# Substitutions in a minibinder against tRNA-specific adenosine deaminase

The target was tRNA-specific adenosine deaminase from Betaproteobacteria.

Target sequence: MVSANDTVNIAYANNDGSNDNGSSNHYYMRQALEQAYLAYQQGEIPVGAVVVSANGEIIGKGYNRTIMDADPTAHAEIMALRMAAKAMGNYRLTGCKLYVSLEPCMMCLGAILHSRLSEIVFAARDVKTGACGGVIDIHANHQLNHQTRVSMGILQEESTALLRQFFKERRQGKNHVNTNKV

Starting binder: QLNPLGMTASELRREAAIFIAVFVFRQIRGAPPTEAGVREFLRRRGISGSPDPEAYDEAVREIVRRLRQ

Here is the predicted structure of the unmutated complex.
Amino acid sequence: MVSANDTVNIAYANNDGSNDNGSSNHYYMRQALEQAYLAYQQGEIPVGAVVVSANGEIIGKGYNRTIMDADPTAHAEIMALRMAAKAMGNYRLTGCKLYVSLEPCMMCLGAILHSRLSEIVFAARDVKTGACGGVIDIHANHQLNHQTRVSMGILQEESTALLRQFFKERRQGKNHVNTNKV
Amino acid sequence: QLNPLGMTASELRREAAIFIAVFVFRQIRGAPPTEAGVREFLRRRGISGSPDPEAYDEAVREIVRRLRQ
């Protein structure tokens, strides 16, 4: 029910009523970035994710919670997958798509493949831990990935900017001097 | 209804969009930090004032205000 969601504040009027897949992808990725913003404001690495059903409904949302939950598995993707699976009553999310603001790591890609998602769309590449081309290409291994398409680049600049700002603030705190960065 | 920051869905969407736009604008050199510059920046990213042109204008002004801090 993509068309029933009039949630665009600045700019999405033209992509939510369209049958253009590219327009819908931007809409869903901005929802993932809203989740990333929630993580940012709570001192978490700002990664967000949404799971979209085959009929276009957002059935799961998640943001990074590893610090606040003291849980090394509490990545945005895992949180969104858990919510979606509960909503569907099934851990197999056939026909669903995942939108995530940062390239999934090995742990999350494994969960994604196990969930039988039809597609993953990510915004920014993760050169440190990415498993979809950043560090390793597990998604391209056809012995492991039989059903899940992977694409990237939707709202890359937005995701990258948020991550850069988060880590910039962290580096400044590590110097033990609060330079006036406002 | 309310998220963990105490915002409605509509407030969250607006605040997140403004917040992220400010960081992107600062990281992409060459655009002036004026209303015209911000509108052009948003236009290039496919962001328009429809369906709520008043909210769009307010967001542009708020982005400019933060860029000038």
């Amino acid at each position: 029910m993509v068309s029933a969601n009039d949630t665009v504040n600045i700019a999405y009027a033209n992509n939510d009523g369209s049958n253009d897949n590219g327009s819908s992808n931007h809409y869903y990725m901005r929802q993932a970035l809203e989740q990333a913003y929630l993580a940012y404001q709570q001192g978490e690495i700002p990664v967000g994710a949404v799971v979209v059903s085959a009929n276009g409904e957002i059935i799961g949302k998640g943001y990074n919670r590893t610090i606040m939950d003291a849980d090394p598995t509490a990545h945005a993707e895992i949180m969104a997958l858990r919510m979606a699976a509960k909503a569907m009553g099934n851990y197999r999310l056939t026909g669903c798509k995942l939108y995530v603001s940062l390239e999934p790591c090995m742990m999350c890609l494994g969960a994604i493949l196990h969930s039988r998602l039809s597609e993953i769309v990510f915004a920014a590449r993760d050169v440190k831990t990415g498993a979809c081309g950043g560090v390793i290409d597990i998604h391209a291994n056809h012995q492991l990935n039989h059903q899940t398409r992977v694409s990237m680049g939707i709202l890359q600049e937005e995701s990258t900017a948020l991550l850069r700002q988060f880590f910039k603030e962290r580096r400044q705190g590590k110097n033990h001097v609060n330079t006036n960065k406002v | 209804q309310l998220n963990p920051l105490g915002m409605t869905a509509s407030e969250l969407r607006r605040e997140a969009a403004i917040f992220i736009a400010v960081f992107v604008f600062r990281q992409i050199r060459g655009a002036p930090p004026t209303e015209a510059g911000v509108r052009e920046f948003l236009r290039r990213r496919g962001i328009s004032g429809s369906p709520d042109p008043e909210a769009y204008d307010e967001a542009v002004r708020e982005i400019v205000r933060r860029l000038r801090q």

Nothing here was measured; every structure and every outcome is a prediction.

## Step 1: L42→R

The starting binder was the first template, meaning the best design so far. Its L42, in helix 2, had no lasting contact with the target. Arginine was predicted to weaken binding greatly and was dropped. The variant could not be placed reliably on the target, perhaps because a charge here disturbed the binder's own hydrophobic packing.

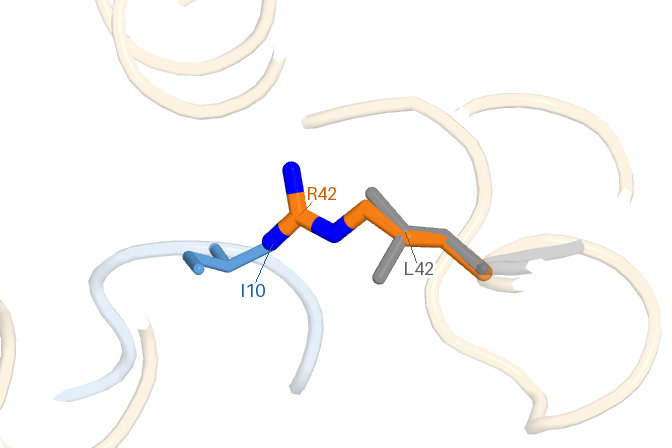
L42→R overlaid on the template's pose near target I10, with the old side chain gray, the new one orange and target residues blue. The close-ups each come from a single predicted structure, whose polar contacts are dashed; some don't hold up in repeat predictions, and the text doesn't count them.

## Step 2: E15→M

Binder E15, in helix 1, only grazed target Y37. With methionine, predicted binding was far weaker, so glutamate stayed. No dependable binding mode emerged, a loss that the faint original contact did not explain.

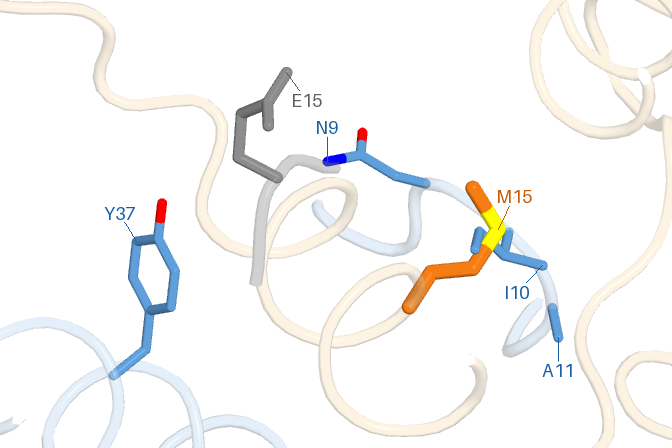
E15→M overlaid on the template's pose, with target N9, I10, A11 and Y37.

## Step 3: V24→A

In binder helix 1, V24 lay against target E157, E158 and A161. Alanine left predicted affinity about the same and was not adopted. It just brushed A161, and the binder shifted. Binder P4 and F23 lost their packing with target Y63 and L162 respectively, and binder Q27 lost its hydrogen bond to the A161 backbone. Why these losses cost so little was unclear.

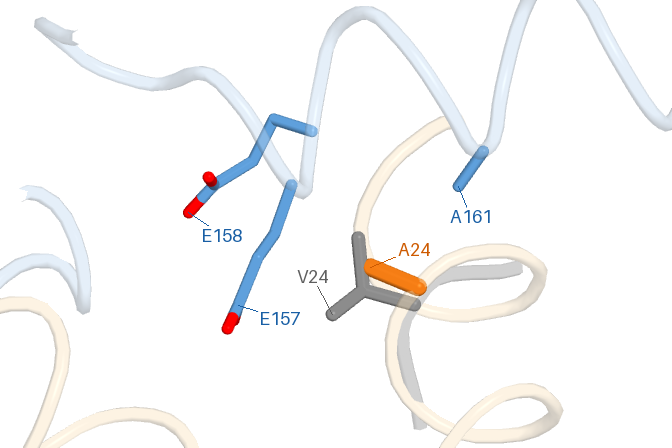
V24→A with target E157, E158 and A161.

## Step 4: R13→M

Binder R13, in helix 1, rested against target E34 and formed a salt bridge with it. The modelled interface deteriorated sharply, and the template kept arginine. The variant found no convincing position on the target. Methionine is long but uncharged, so the missing ion pair was a likely cause.

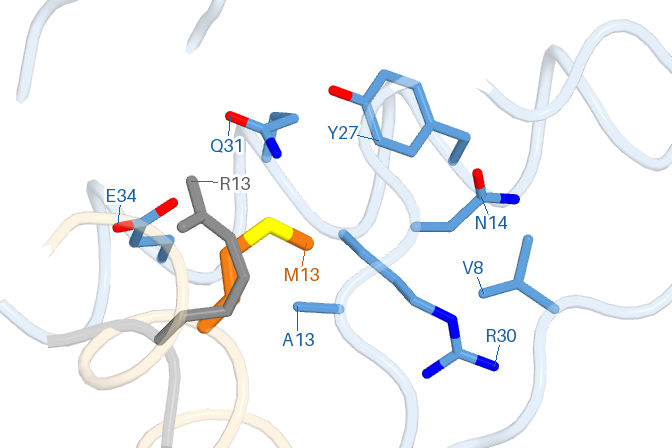
R13→M with target residues including Y27, R30, Q31 and E34.

## Step 5: A17→V

A17, in binder helix 1, made no consistent contact with the target. Valine was predicted to strengthen binding, and this variant became the template. V17 packed against target Y12, and the binder settled differently. Its L5 traded target Y37 for Q42, its R13 packed against target Y12 instead of E34, and its R14 reached target I10, while its F23 left target L162. The added hydrophobic bulk probably helped helix 1 engage the target's N-terminal loop.

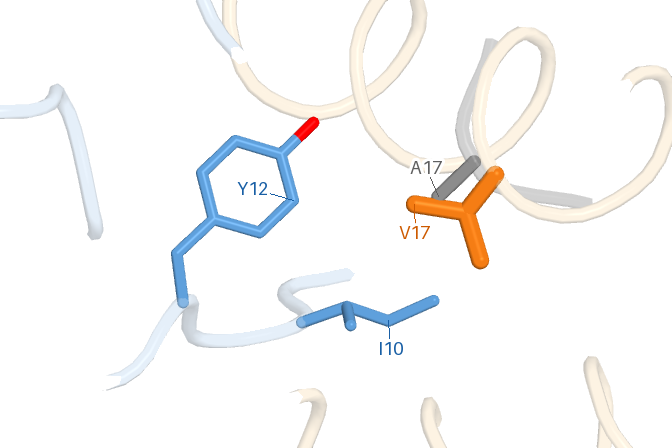
A17→V with target I10 and Y12.

## Step 6: A9→L

Binder A9, early in helix 1, had no regular partner on the target. Predicted affinity decreased steeply with leucine, which was discarded. The complex no longer had a well-defined arrangement. There may have been too little room for a larger side chain, though the contacts did not establish this.

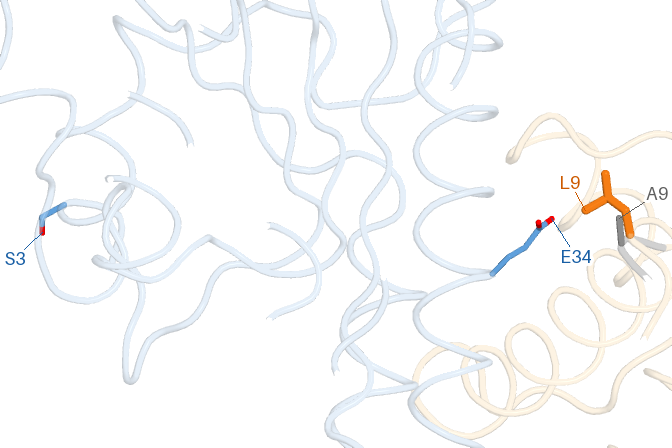
A9→L with target S3 and E34.

## Step 7: R44→N

R44, in binder helix 2, did not steadily touch the target. Predicted binding was essentially unchanged, and the template stood. Asparagine found no partner either, suggesting that this position contributed little to the interface.

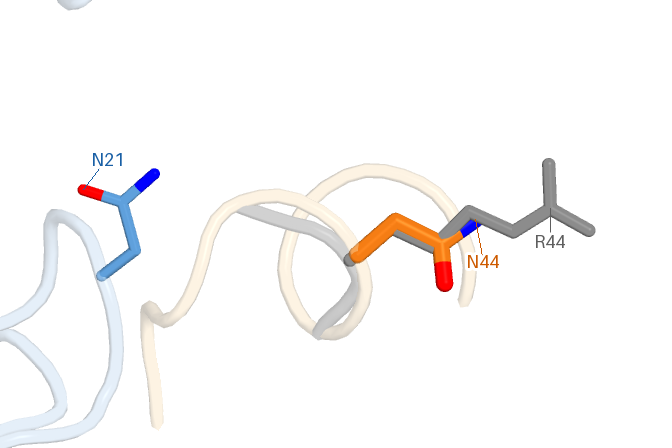
R44→N with target N21.

## Step 8: F23→L

In the template, helix 1 residue F23 packed against target Q165. The modelled interface improved with leucine, which was carried forward. L23 nestled against target A161, L162 and Q165. Binder Q27 gained hydrogen bonds to Q165 and the A161 backbone, and binder I28 met target E157. The smaller hydrophobic side chain seemed to fit this target helix better than the ring had, bringing its neighbours within reach.

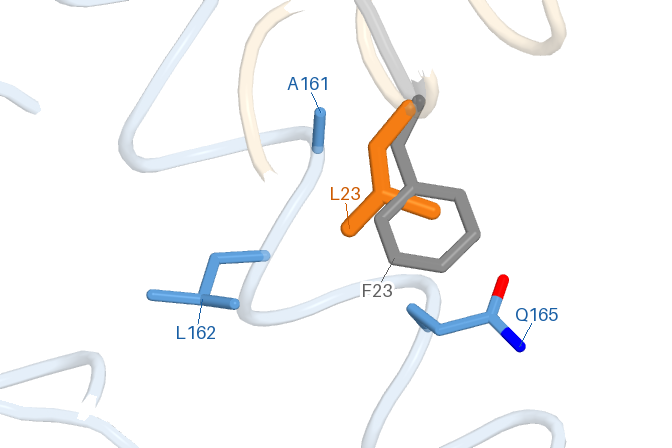
F23→L with target A161, L162 and Q165.

## Step 9: F41→V

Binder F41, in helix 2, made only glancing contact with target E157 and E158. Valine gave weaker predicted binding and was set aside. It had no stable target contact, binder V24 came away from E157, and binder Q27 lost its hydrogen bond to target Q165. The ring may have worked indirectly, supporting helix 1 against the target.

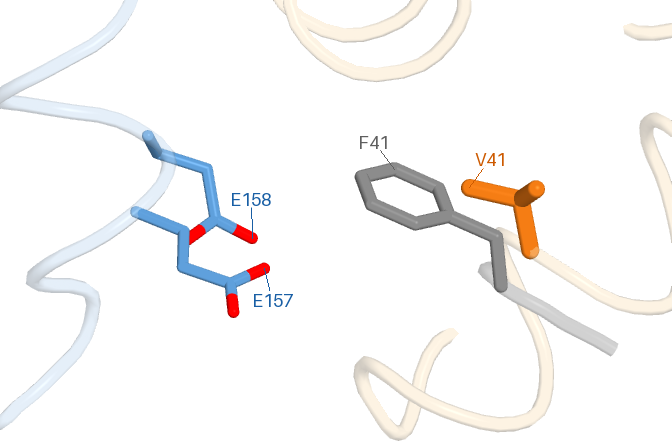
F41→V with target E157 and E158.

## Step 10: I28→R

I28, late in binder helix 1, leaned on target E157. Predicted affinity increased, and arginine entered the template. R28 formed a salt bridge with E157, while binder R29 gave up its own bridge to that residue. Binder V17's packing with target Y12 and binder Q27's hydrogen bond to target Q165 also disappeared. A positive charge at position 28 apparently suited the carboxylate well enough to outweigh these losses.

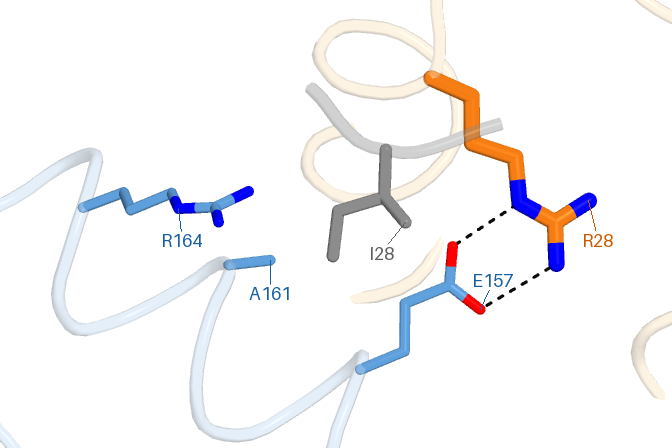
I28→R with target E157, A161 and R164.

## Step 11: F19→V

F19, in binder helix 1, sat against target Y37, Y40 and L162. The substitution made little difference to predicted binding, so phenylalanine remained. Valine kept Y37 and touched target V182 in place of Y40 and L162, while binder L23 lost target A161. The new contact may have partly offset the loss of the ring.

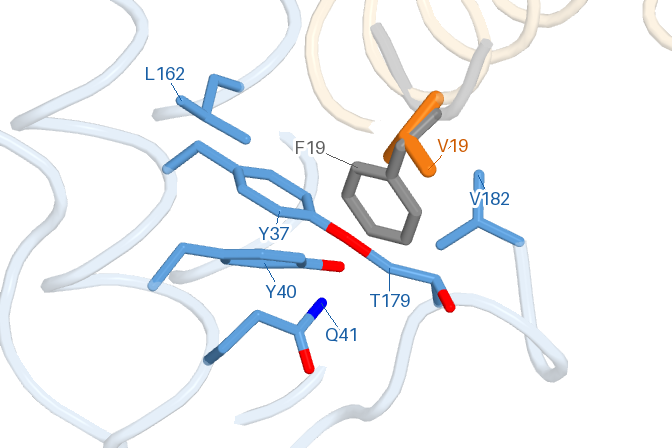
F19→V with target residues including Y37, Y40, L162 and V182.

## Step 12: R28→L

Binder R28, in helix 1, held its salt bridge to target E157. Leucine was predicted to weaken binding and was not kept. It made no lasting target contact, and binder V24 and R45 lost their packing with target E157 and L155 respectively. Arginine had now outperformed both isoleucine and leucine, which suggested that charge and reach mattered more here than hydrophobic bulk.

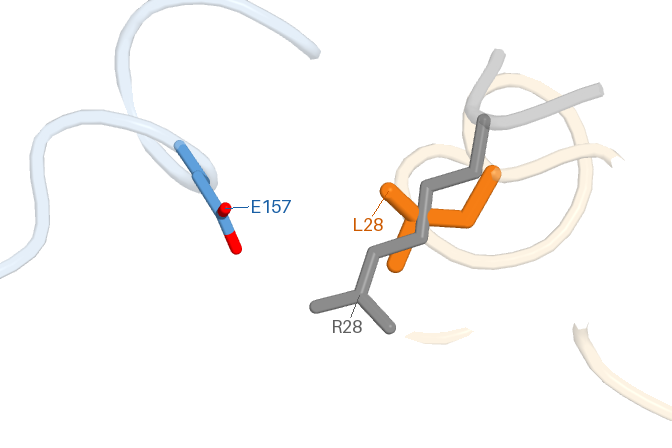
R28→L with target E157.

## Step 13: P51→R

P51, in a binder loop, lightly touched target A11. The modelled interface was about as good with arginine, and the template did not change. The new side chain gained no steady partner and probably faced solvent.

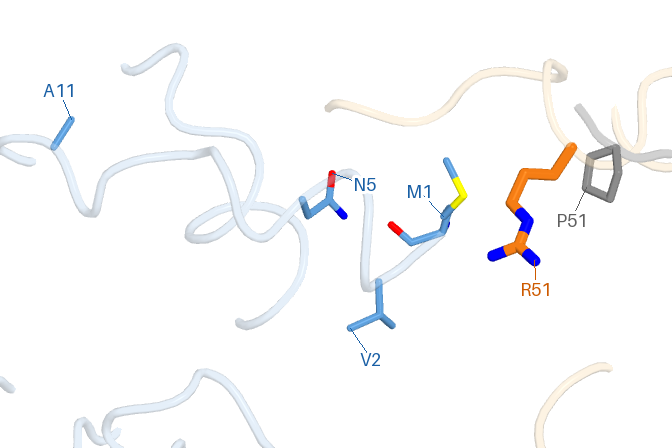
P51→R with target M1, V2, N5 and A11.

## Step 14: D52→F

The next binder loop residue, D52, lay against target N9. Predicted affinity held roughly level, so aspartate was retained. Phenylalanine spread over target N9, I10 and A11, and binder V17 regained target Y12. The extra contacts brought no clear benefit, possibly because packing against a flexible loop yields little.

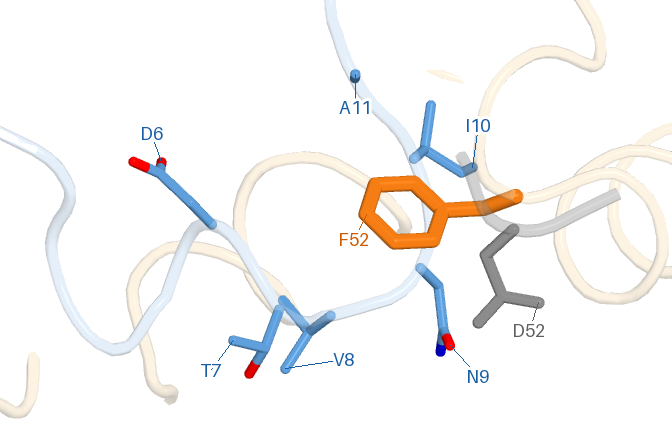
D52→F with target residues D6 through A11.

## Step 15: N3→S

N3, in the binder's N-terminal loop, packed against target L38. Serine left predicted binding much as it was and was not taken up. It only skimmed L38, and binder R45 lost its packing with target L155. Neither contact appeared essential.

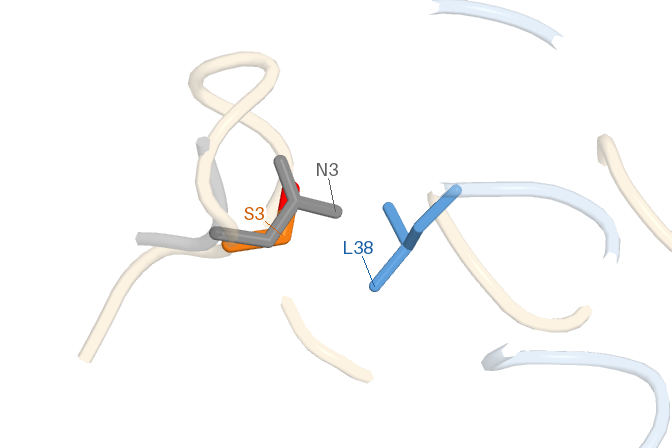
N3→S with target L38.

## The final design and what the target favors

The best design carried A17→V + F23→L + I28→R. Its interface was modelled with confidence, and its predicted binding was far stronger than that of the starting binder.

Final binder: QLNPLGMTASELRREAVIFIAVLVFRQRRGAPPTEAGVREFLRRRGISGSPDPEAYDEAVREIVRRLRQ

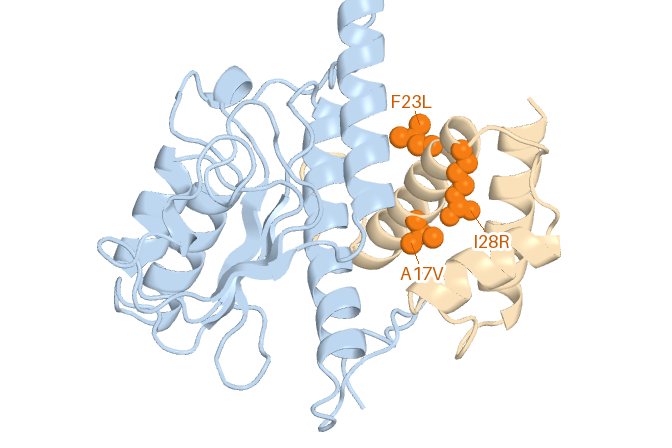
The final complex, with the target pale blue, the binder pale orange and side chains that differ from the start as orange spheres.

Binder helix 1 carried most of the modelled interface. Its L12, A16 and F19 covered the target helix bearing E34, Y37, L38 and Y40, while its I20, L23, V24 and Q27 lay along target E157 to Q165. Binder R13, R14 and loop residues G46 to S48 engaged the target's N-terminal loop, partly through backbone hydrogen bonds.

The predictions favor moderately sized hydrophobic side chains at two binder positions: leucine over phenylalanine at 23, and valine over alanine at 17, although valine's contact with target Y12 did not persist. They also favor arginine at binder 13 and 28, opposite target E34 and E157. Binder R45 similarly paired with target E157 and E158, but was never varied.

The predictions argue against hydrophobic replacements for binder R13 or R28. They also favor keeping binder A9, E15, F41 and L42: each had little or no contact with the target when tested, yet the one substitution tried at each weakened predicted binding.